# What makes a minibinder better against a Pontibacter DUF3221 protein?

The target is a DUF3221 domain-containing protein from Pontibacter.

Target sequence: MPDTQPDVYGYITHIKYTAKNGSKSSAVVAVKSLEDVVSTYKDASVRIDEHTLMENEVGEKLDIGQLREGHQIQAWFEGEVQEKDPVLGYAKAVRISP

Starting binder, 80 residues: SERARLREAGLLSDETLEEELYEDTMALYRRYSPRQQRRLQRQLERRLRHFEAEAGSPFARRQARAYRRILRAIRREQAA

Co-folded model of the target and the binder:
């Protein structure tokens, strides 16, 4: 799990799952920023897939099916960020808290 | 399962979503060390303030109700 400033730090407002071969393999989560956190972007769409490192705050691995609206998320992007409103990026890592 | 299909379609009731948030949070809280429990409690208090400030939104009201319930449960366990 990265120890740098997250690119996104907020709460999940919506989850769109993508199934592949009948199983969940990726999701795009809508994130609204928290007021008193430091992050590169404010509101964002975060793409998560089977290669994304997903952990809770105690370092236990999570899977995509454990994402919930209202959970707190920190995300670290990899590669190009699409300059949309809100921005869209692929997460190499996410940290999830209820 | 039926719940999973309803979740993907956005059809879960507010009551179901609140109960899930409560159950998931309390399960994690009970597994935490005392230091982790204090940190989670502070985070939940911050989240409650955030959602109370957005009280015009149905989503924010649902979240605030859930976090109030969770914090009451935590405080009861601390007093026991």
């Amino acid at each position: 799990m990265p120890d740098t400033q997250p690119d996104v730090y907020g709460y999940i407002t919506h989850i769109k799952y993508t199934a592949k071969n009948g199983s969940k393999s990726s999701a795009v989560v809508a994130v609204k920023s928290l007021e008193d956190v430091v992050s590169t972007y404010k509101d964002a769409s975060v793409r998560i897939d089977e290669h994304t490192l997903m952990e809770n705050e105690v370092g236990e691995k999570l899977d995509i099916g454990q994402l919930r609206e209202g959970h707190q998320i920190q995300a670290w992007f990899e590669g190009e960020v699409q300059e949309k409103d809100p921005v869209l990026g692929y997460a190499k890592a996410v940290r999830i808290s209820p | 399962s039926e719940r999973a299909r309803l979740r993907e379609a956005g059809l879960l009731s507010d009551e179901t979503l609140e109960e899930e948030l409560y159950e998931d949070t309390m399960a994690l809280y009970r597994r935490y060390s005392p230091r982790q429990q204090r940190r989670l409690q502070r985070q939940l208090e911050r989240r409650l303030r955030h959602f109370e400030a957005e009280a015009g939104s149905p989503f924010a009201r649902r979240q605030a109700r859930a976090y109030r319930r969770i914090l009451r449960a935590i405080r009861r366990e601390q007093a026991a």

Nothing here was measured: the structures are computed, and each binding change reflects how confident a structure prediction model was in that mutant's interface.

## Helix 1, helix 2 and the turn into helix 3

The first mutant was E8Q/D24N/R46K, made on the starting binder, which was the first working design. There, E8 on helix 1 paired with target K24 and lay against target Y17, D24 on helix 2 paired with target R68, and R46 on helix 3 paired with target D36. The E8Q/D24N/R46K change was predicted to hurt binding, so the working design stayed put. The model gave no trustworthy placement for the new side chains. Two of the three mutations removed a negative charge facing a positive target residue, which may be the reason, but they can't be separated here.

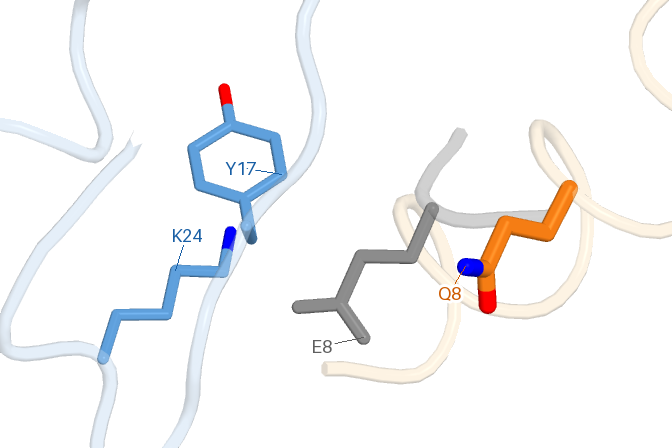
E8Q in the binder, laid onto the earlier design's pose, near target Y17 and K24; old side chain gray, new one orange, target residues blue. Dashes in these pictures mark polar contacts in a single prediction; some don't hold up in repeat predictions, and the text doesn't count them.

Next came Y32F/L40F. Y32, in the loop before helix 3, sat on target V58, while L40 on helix 3 only grazed target S97. Modeling suggested that, upon Y32F/L40F, the binder gained affinity for the target, and this mutant became the working design. F32 now touched target E57 as well as V58, and binder L28 also reached V58. F40 still made only light contact, with E57 and S97. The salt bridges from binder E20 and D24 to target R68 dropped out of this model. A plausible reason for the gain is that phenylalanine, lacking tyrosine's hydroxyl, suits greasy V58 better.

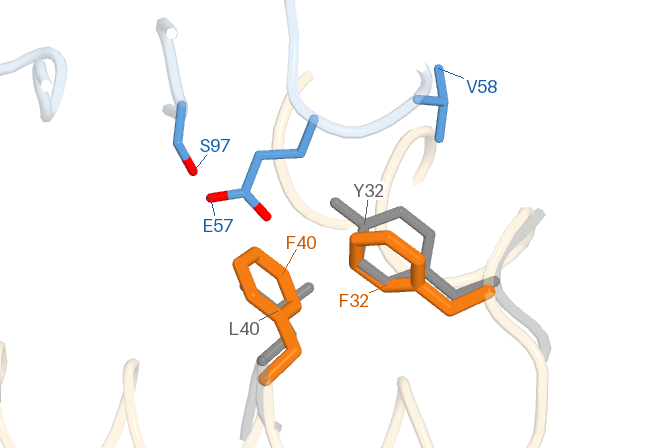
Y32F and L40F in the binder, with the old binder laid onto the new pose, near target E57, V58 and S97.

L17K/L21A/H50Q followed. On helix 2, L17 had no steady partner and L21 rested on target P98; on helix 3, H50 lay against target Y11 and L34. For the L17K/L21A/H50Q mutant, the predicted strength of binding grew by a large margin, and all three mutations were carried forward. K17 formed a salt bridge with target E69, A21 moved onto target R68, and E20 regained its salt bridge with R68. Q50 made only light contacts, with L34, D36 and Q72. The new charge pair at E69 is the clearest candidate for the gain, though the three mutations were never tested apart.

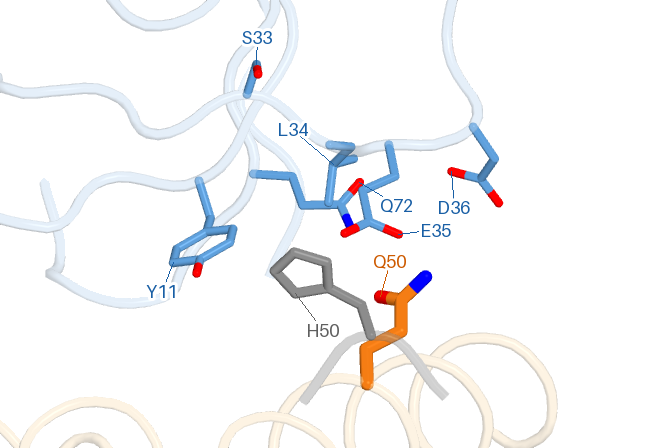
H50Q in the binder, near target Y11, S33, L34, E35, D36 and Q72.

## The charged face of helix 2, and helix 4

K17M/D24N went after two charges on helix 2: K17, paired with target E69, and D24, paired with target R68. K17M/D24N in the binder: likely a far poorer binder than the working design, which was kept. The new side chains had no reliable position. Neither methionine nor asparagine carries a charge, so both salt bridges would be lost, a likely cause that doesn't say which loss mattered more.

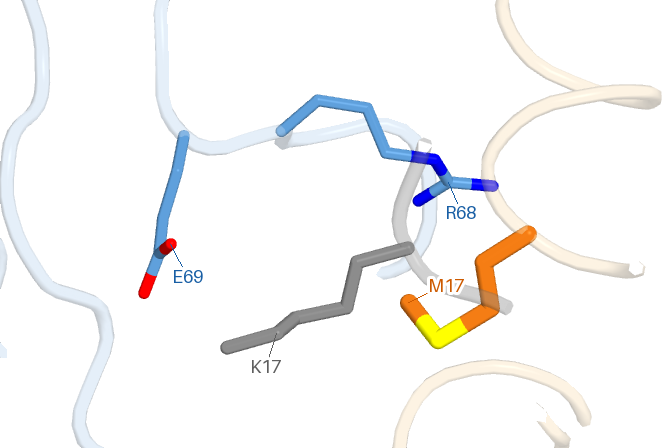
K17M in the binder, near target R68 and E69.

L28H/F59N changed two hydrophobic residues. L28 on helix 2 packed against target P98, and F59 on helix 4 covered target Y11, T13 and E69. After L28H/F59N, the binder likely binds far more loosely, and the working design didn't change. The model couldn't place either replacement with confidence. Asparagine is smaller than phenylalanine and has no ring to lay against Y11, which may be part of the problem.

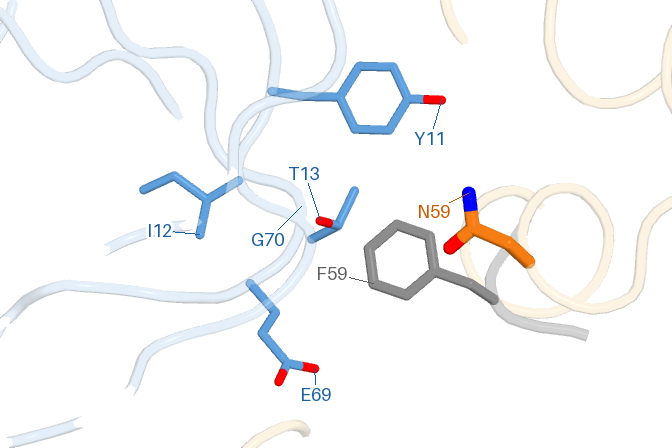
F59N in the binder, laid onto the earlier design's pose, near target Y11, I12, T13, E69 and G70.

## Helix 3 and its neighbors on helix 2

In A21Q/R47M, A21 had been sitting on target R68. R47 on helix 3 had packed on target Q72 and hydrogen-bonded to S97 and to the backbone of P98. The A21Q/R47M change was predicted to hurt binding badly, and it was dropped. Q21 only brushed target E69 and G70. M47 packed on Y11, L34 and Q72, but R47's hydrogen bonds were gone. Methionine can't replace arginine's charge or hydrogen bonding, which may outweigh the added greasy contact.

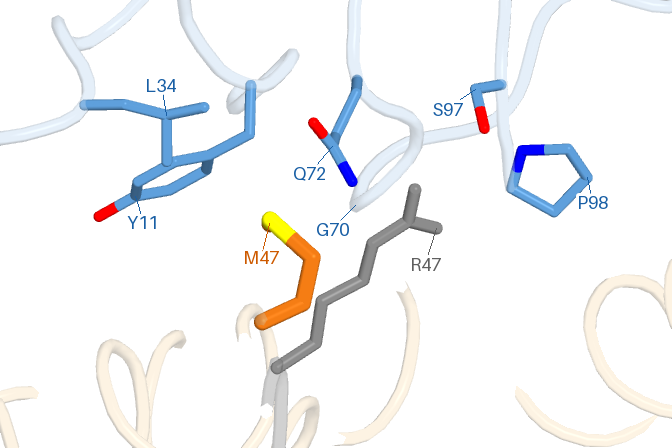
R47M in the binder, near target Y11, L34, G70, Q72, S97 and P98.

E20I/F51Y touched E20, which held target R68 through a salt bridge, and F51 on helix 3, which packed on target Y11. Modeling suggested that, upon E20I/F51Y, the binder lost much of its affinity for the target, so the working design remained. No dependable pose came out. Isoleucine can't pair with R68, a reasonable explanation for some of the loss; the share due to F51Y is unknown.

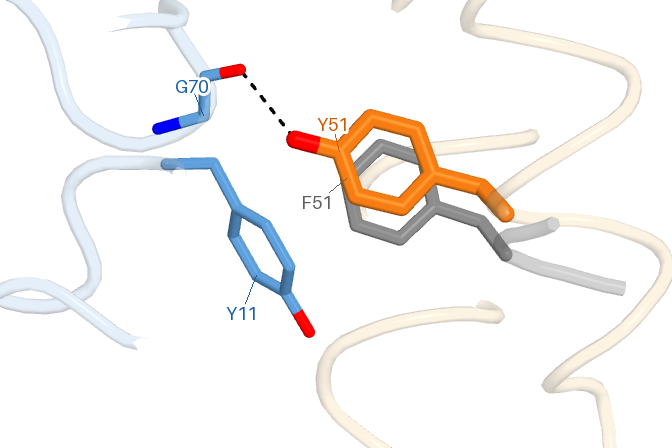
F51Y in the binder, near target Y11 and G70.

R7Q/D24Y came next. R7 on helix 1 packed on target Y17 while sitting near the like charge of R68, and D24 still paired with R68. For the R7Q/D24Y mutant, the predicted strength of binding shrank sharply, and neither mutation was kept. Q7 lightly touched target G65 and R68, and Y24 packed on H71 and P98. Meanwhile, binder K17 lost its salt bridge with E69. The new tyrosine contacts probably didn't make up for the lost charge pairs.

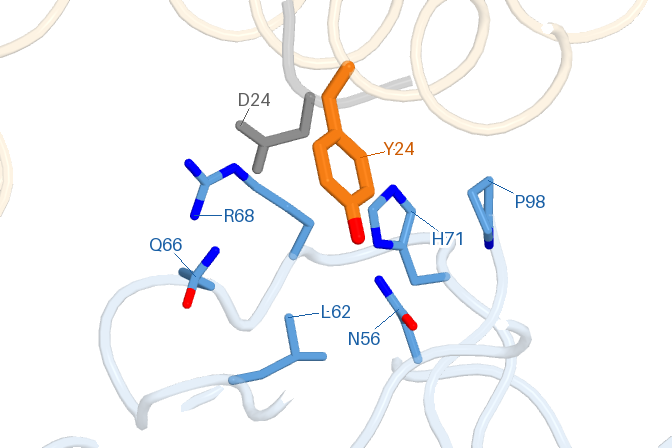
D24Y in the binder, near target N56, L62, Q66, R68, H71 and P98.

T25Q was a single mutation on helix 2, where T25 packed on target P98. T25Q in the binder: likely a far poorer binder than the working design, which carried on as it was. With no settled pose, the new contacts can't be read. Glutamine is longer than threonine, so it may simply fit badly beside P98.

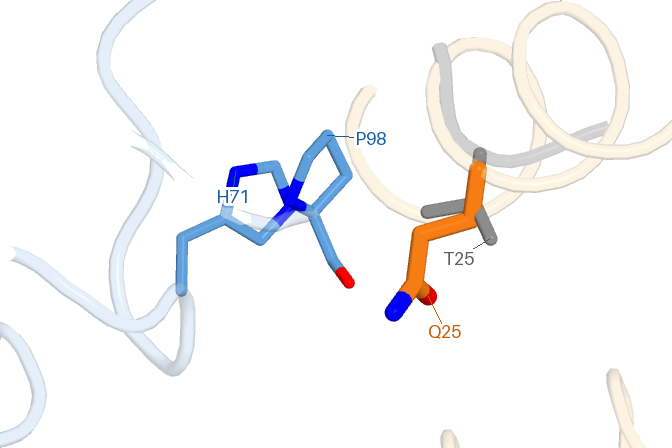
T25Q in the binder, near target H71 and P98.

## Position 59 on helix 4

R7M/F59Q returned to two positions already tried. R7 packed on target Y17 near R68, and F59 lay on Y11, T13 and E69. After R7M/F59Q, the binder likely binds about as before, and the working design was retained. The pose shifted. M7 kept Y17, but Q59 kept only Y11. Binder R47 swapped its Q72 and P98 contacts for packing on L34. Glutamine's lack of a ring may explain its smaller footprint, though not the even result.

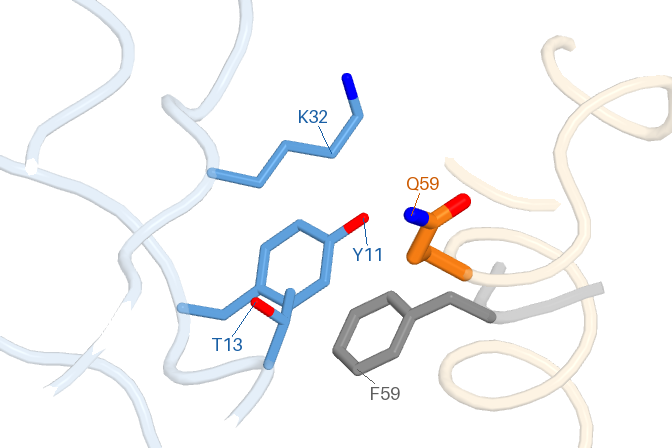
F59Q in the binder, with the old binder laid onto the new pose, near target Y11, T13 and K32.

F59H then changed that helix 4 residue alone, starting from the same phenylalanine contacts with target Y11, T13 and E69. The F59H change was predicted to help binding greatly, and it became the working design. H59 packed on Y11, T13 and K32. Elsewhere, the backbone of binder A21 hydrogen-bonded to target H71, and R46 paired with D36, while R47 let go of Q72 and P98. Histidine keeps an aromatic ring but is more polar than phenylalanine, which may suit this mixed patch.

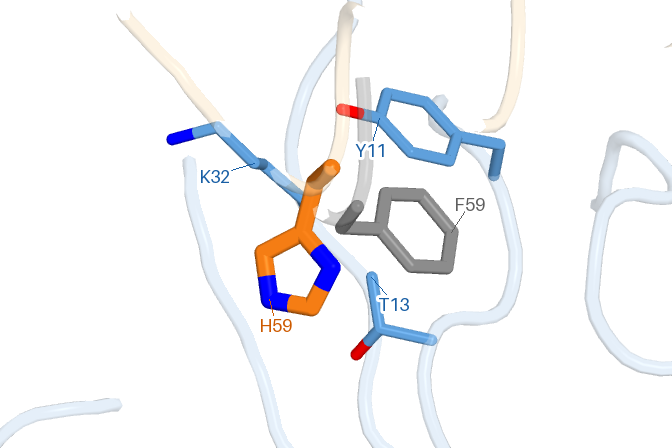
F59H in the binder, with the old binder laid onto the new pose, near target Y11, T13 and K32.

## Around the rim and back to the core

R31H/Y67Q changed R31 on helix 2, which paired with target E60, and Y67 on helix 4, which hydrogen-bonded to target Q72. Modeling suggested that, upon R31H/Y67Q, the binder lost affinity for the target, and the working design was left alone. Neither new side chain held a steady contact. Histidine is shorter than arginine and often uncharged, so a weaker hold on E60 is a likely factor.

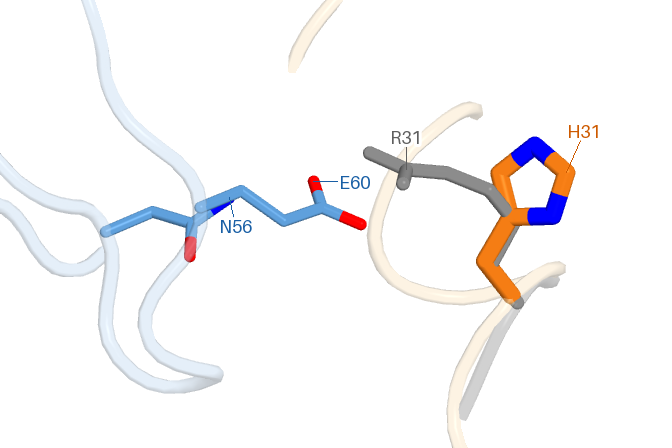
R31H in the binder, near target N56 and E60.

In R7Q/R47W, R7 packed on target Y17, and R47 now packed on L34 and paired with D36. For the R7Q/R47W mutant, the predicted strength of binding dropped steeply, and it wasn't adopted. Locally, the contacts looked rich: Q7 hydrogen-bonded to Y17 and to the backbone of G65, while W47 packed on Y9, L34 and Q72 and hydrogen-bonded to D36. But tryptophan has no charge to pair with D36, and binder E20 lost R68, which together may account for the drop.

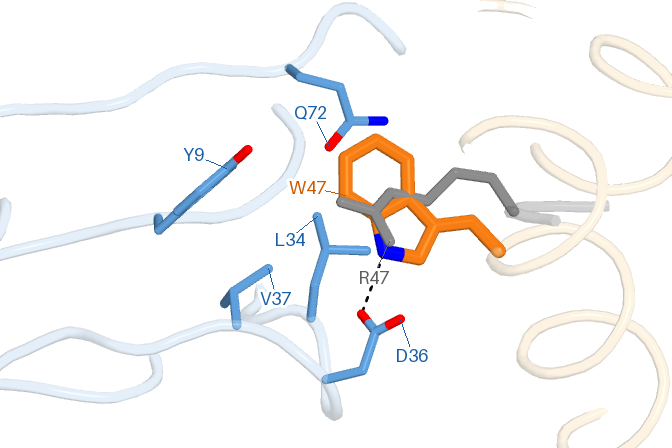
R47W in the binder, near target Y9, L34, D36, V37 and Q72.

Q36F was tested alone. Q36 on helix 3 made only slight contact with target V58. Q36F in the binder: likely a far poorer binder than the working design, which stood. The model found no firm pose, and the contacts don't explain the result, since a greasy ring beside valine looks reasonable on paper.

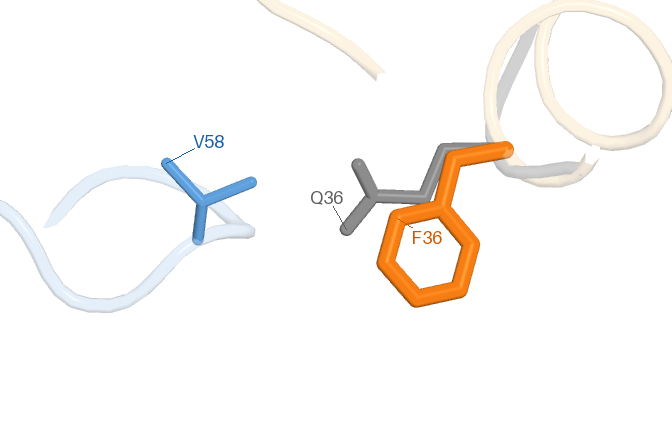
Q36F in the binder, laid onto the earlier design's pose, near target V58.

E8N, also alone, replaced the helix 1 glutamate that packed on target Y17. After E8N, the binder likely binds much more loosely, so E8 stayed. The pose shifted, N8 had no steady partner, and binder F51 and Y67 lost L34 and Q72. Asparagine is shorter, which may be why it no longer reached Y17.

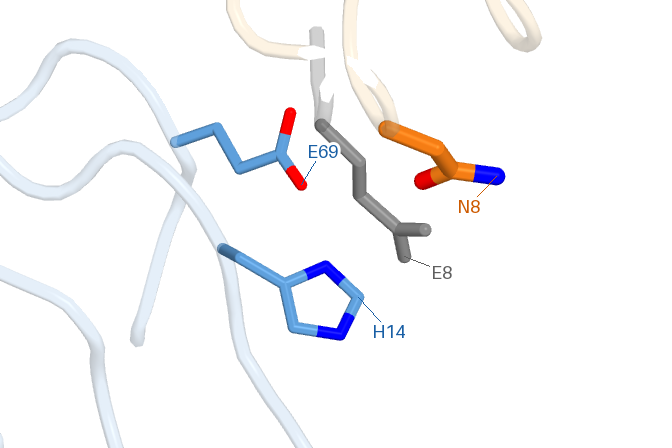
E8N in the binder, with the old binder laid onto the new pose, near target H14 and E69.

L28K/F40H altered two hydrophobic residues: L28, packed on target V58 and P98, and F40, by now packed on P98. The L28K/F40H change was predicted to hurt binding severely, and the working design held. No reliable contacts emerged. Putting a charged lysine where leucine met valine and proline is a likely fault, but F40H may have contributed.

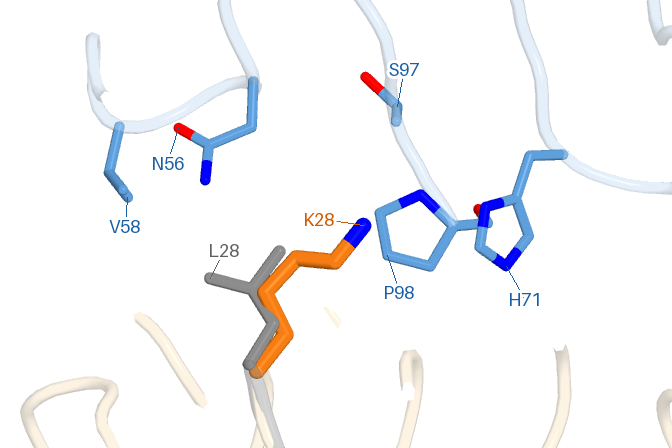
L28K in the binder, laid onto the earlier design's pose, near target N56, V58, H71, S97 and P98.

K17R/L28A/R31E altered three helix 2 residues: K17, paired with target E69; L28, on V58 and P98; and R31, paired with E60. Modeling suggested that, upon K17R/L28A/R31E, the binder lost a great deal of affinity for the target, and none of the three was kept. Again the pose was unreliable. R31E sets a negative charge against negative E60, a probable contributor.

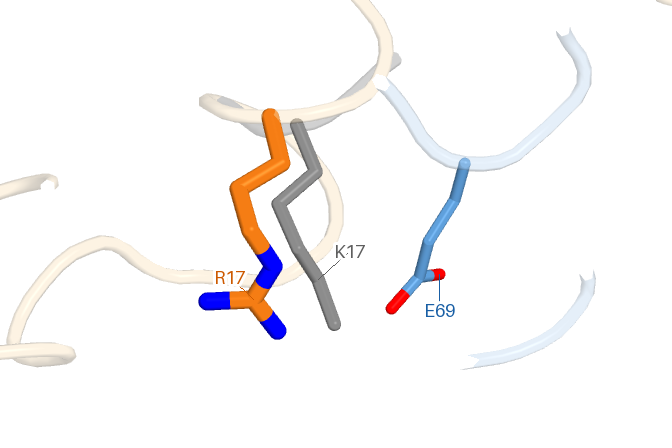
K17R in the binder, laid onto the earlier design's pose, near target E69.

## The overall best

The best design was the F59H mutant, which also carries Y32F, L40F, L17K, L21A and H50Q. It is predicted to bind far better than the start.

Final binder: SERARLREAGLLSDETKEEEAYEDTMALYRRFSPRQQRRFQRQLERRLRQFEAEAGSPHARRQARAYRRILRAIRREQAA

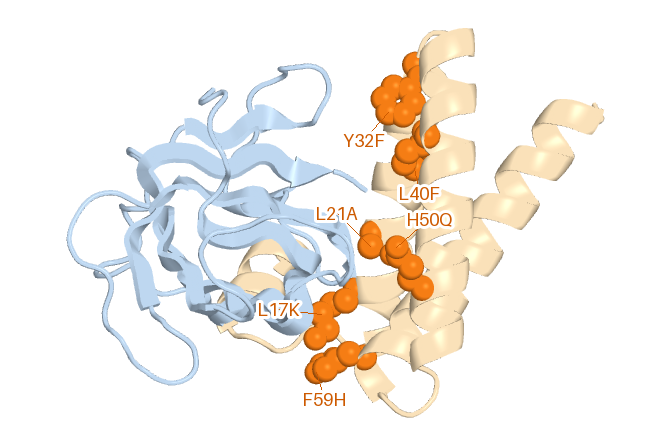
The whole final complex, target pale blue and binder pale orange, with side chains that differ from the start as orange spheres.

## What this target wants from a binder

The predictions favor matched charges on helix 2: a positive residue at 17 for target E69, negative ones at 20 and 24 for R68, and a positive one at 31 for E60. Every mutant that removed one of these charges fared worse, though always alongside other mutations. On helix 3, arginine at 47 seems to suit D36, and neither methionine nor tryptophan replaced it well in combination.

Between those charges, the target's V58 and P98 call for hydrophobic cover from L28, F32 and F40. Histidine, lysine and alanine at 28 all appeared in much poorer mutants, never alone. At 25, the small threonine is favored over glutamine.

The clearest single gain is histidine at 59, against Y11, T13 and K32. Asparagine there came with a large loss and glutamine with no real change, each alongside a second mutation. Glutamate at 8 and glutamine at 36 are also worth keeping, since E8N and Q36F each did badly alone. Above all, avoid trading a charge pair for extra packing: D24Y and R47W both gained contacts, yet their mutants were predicted to bind far more weakly.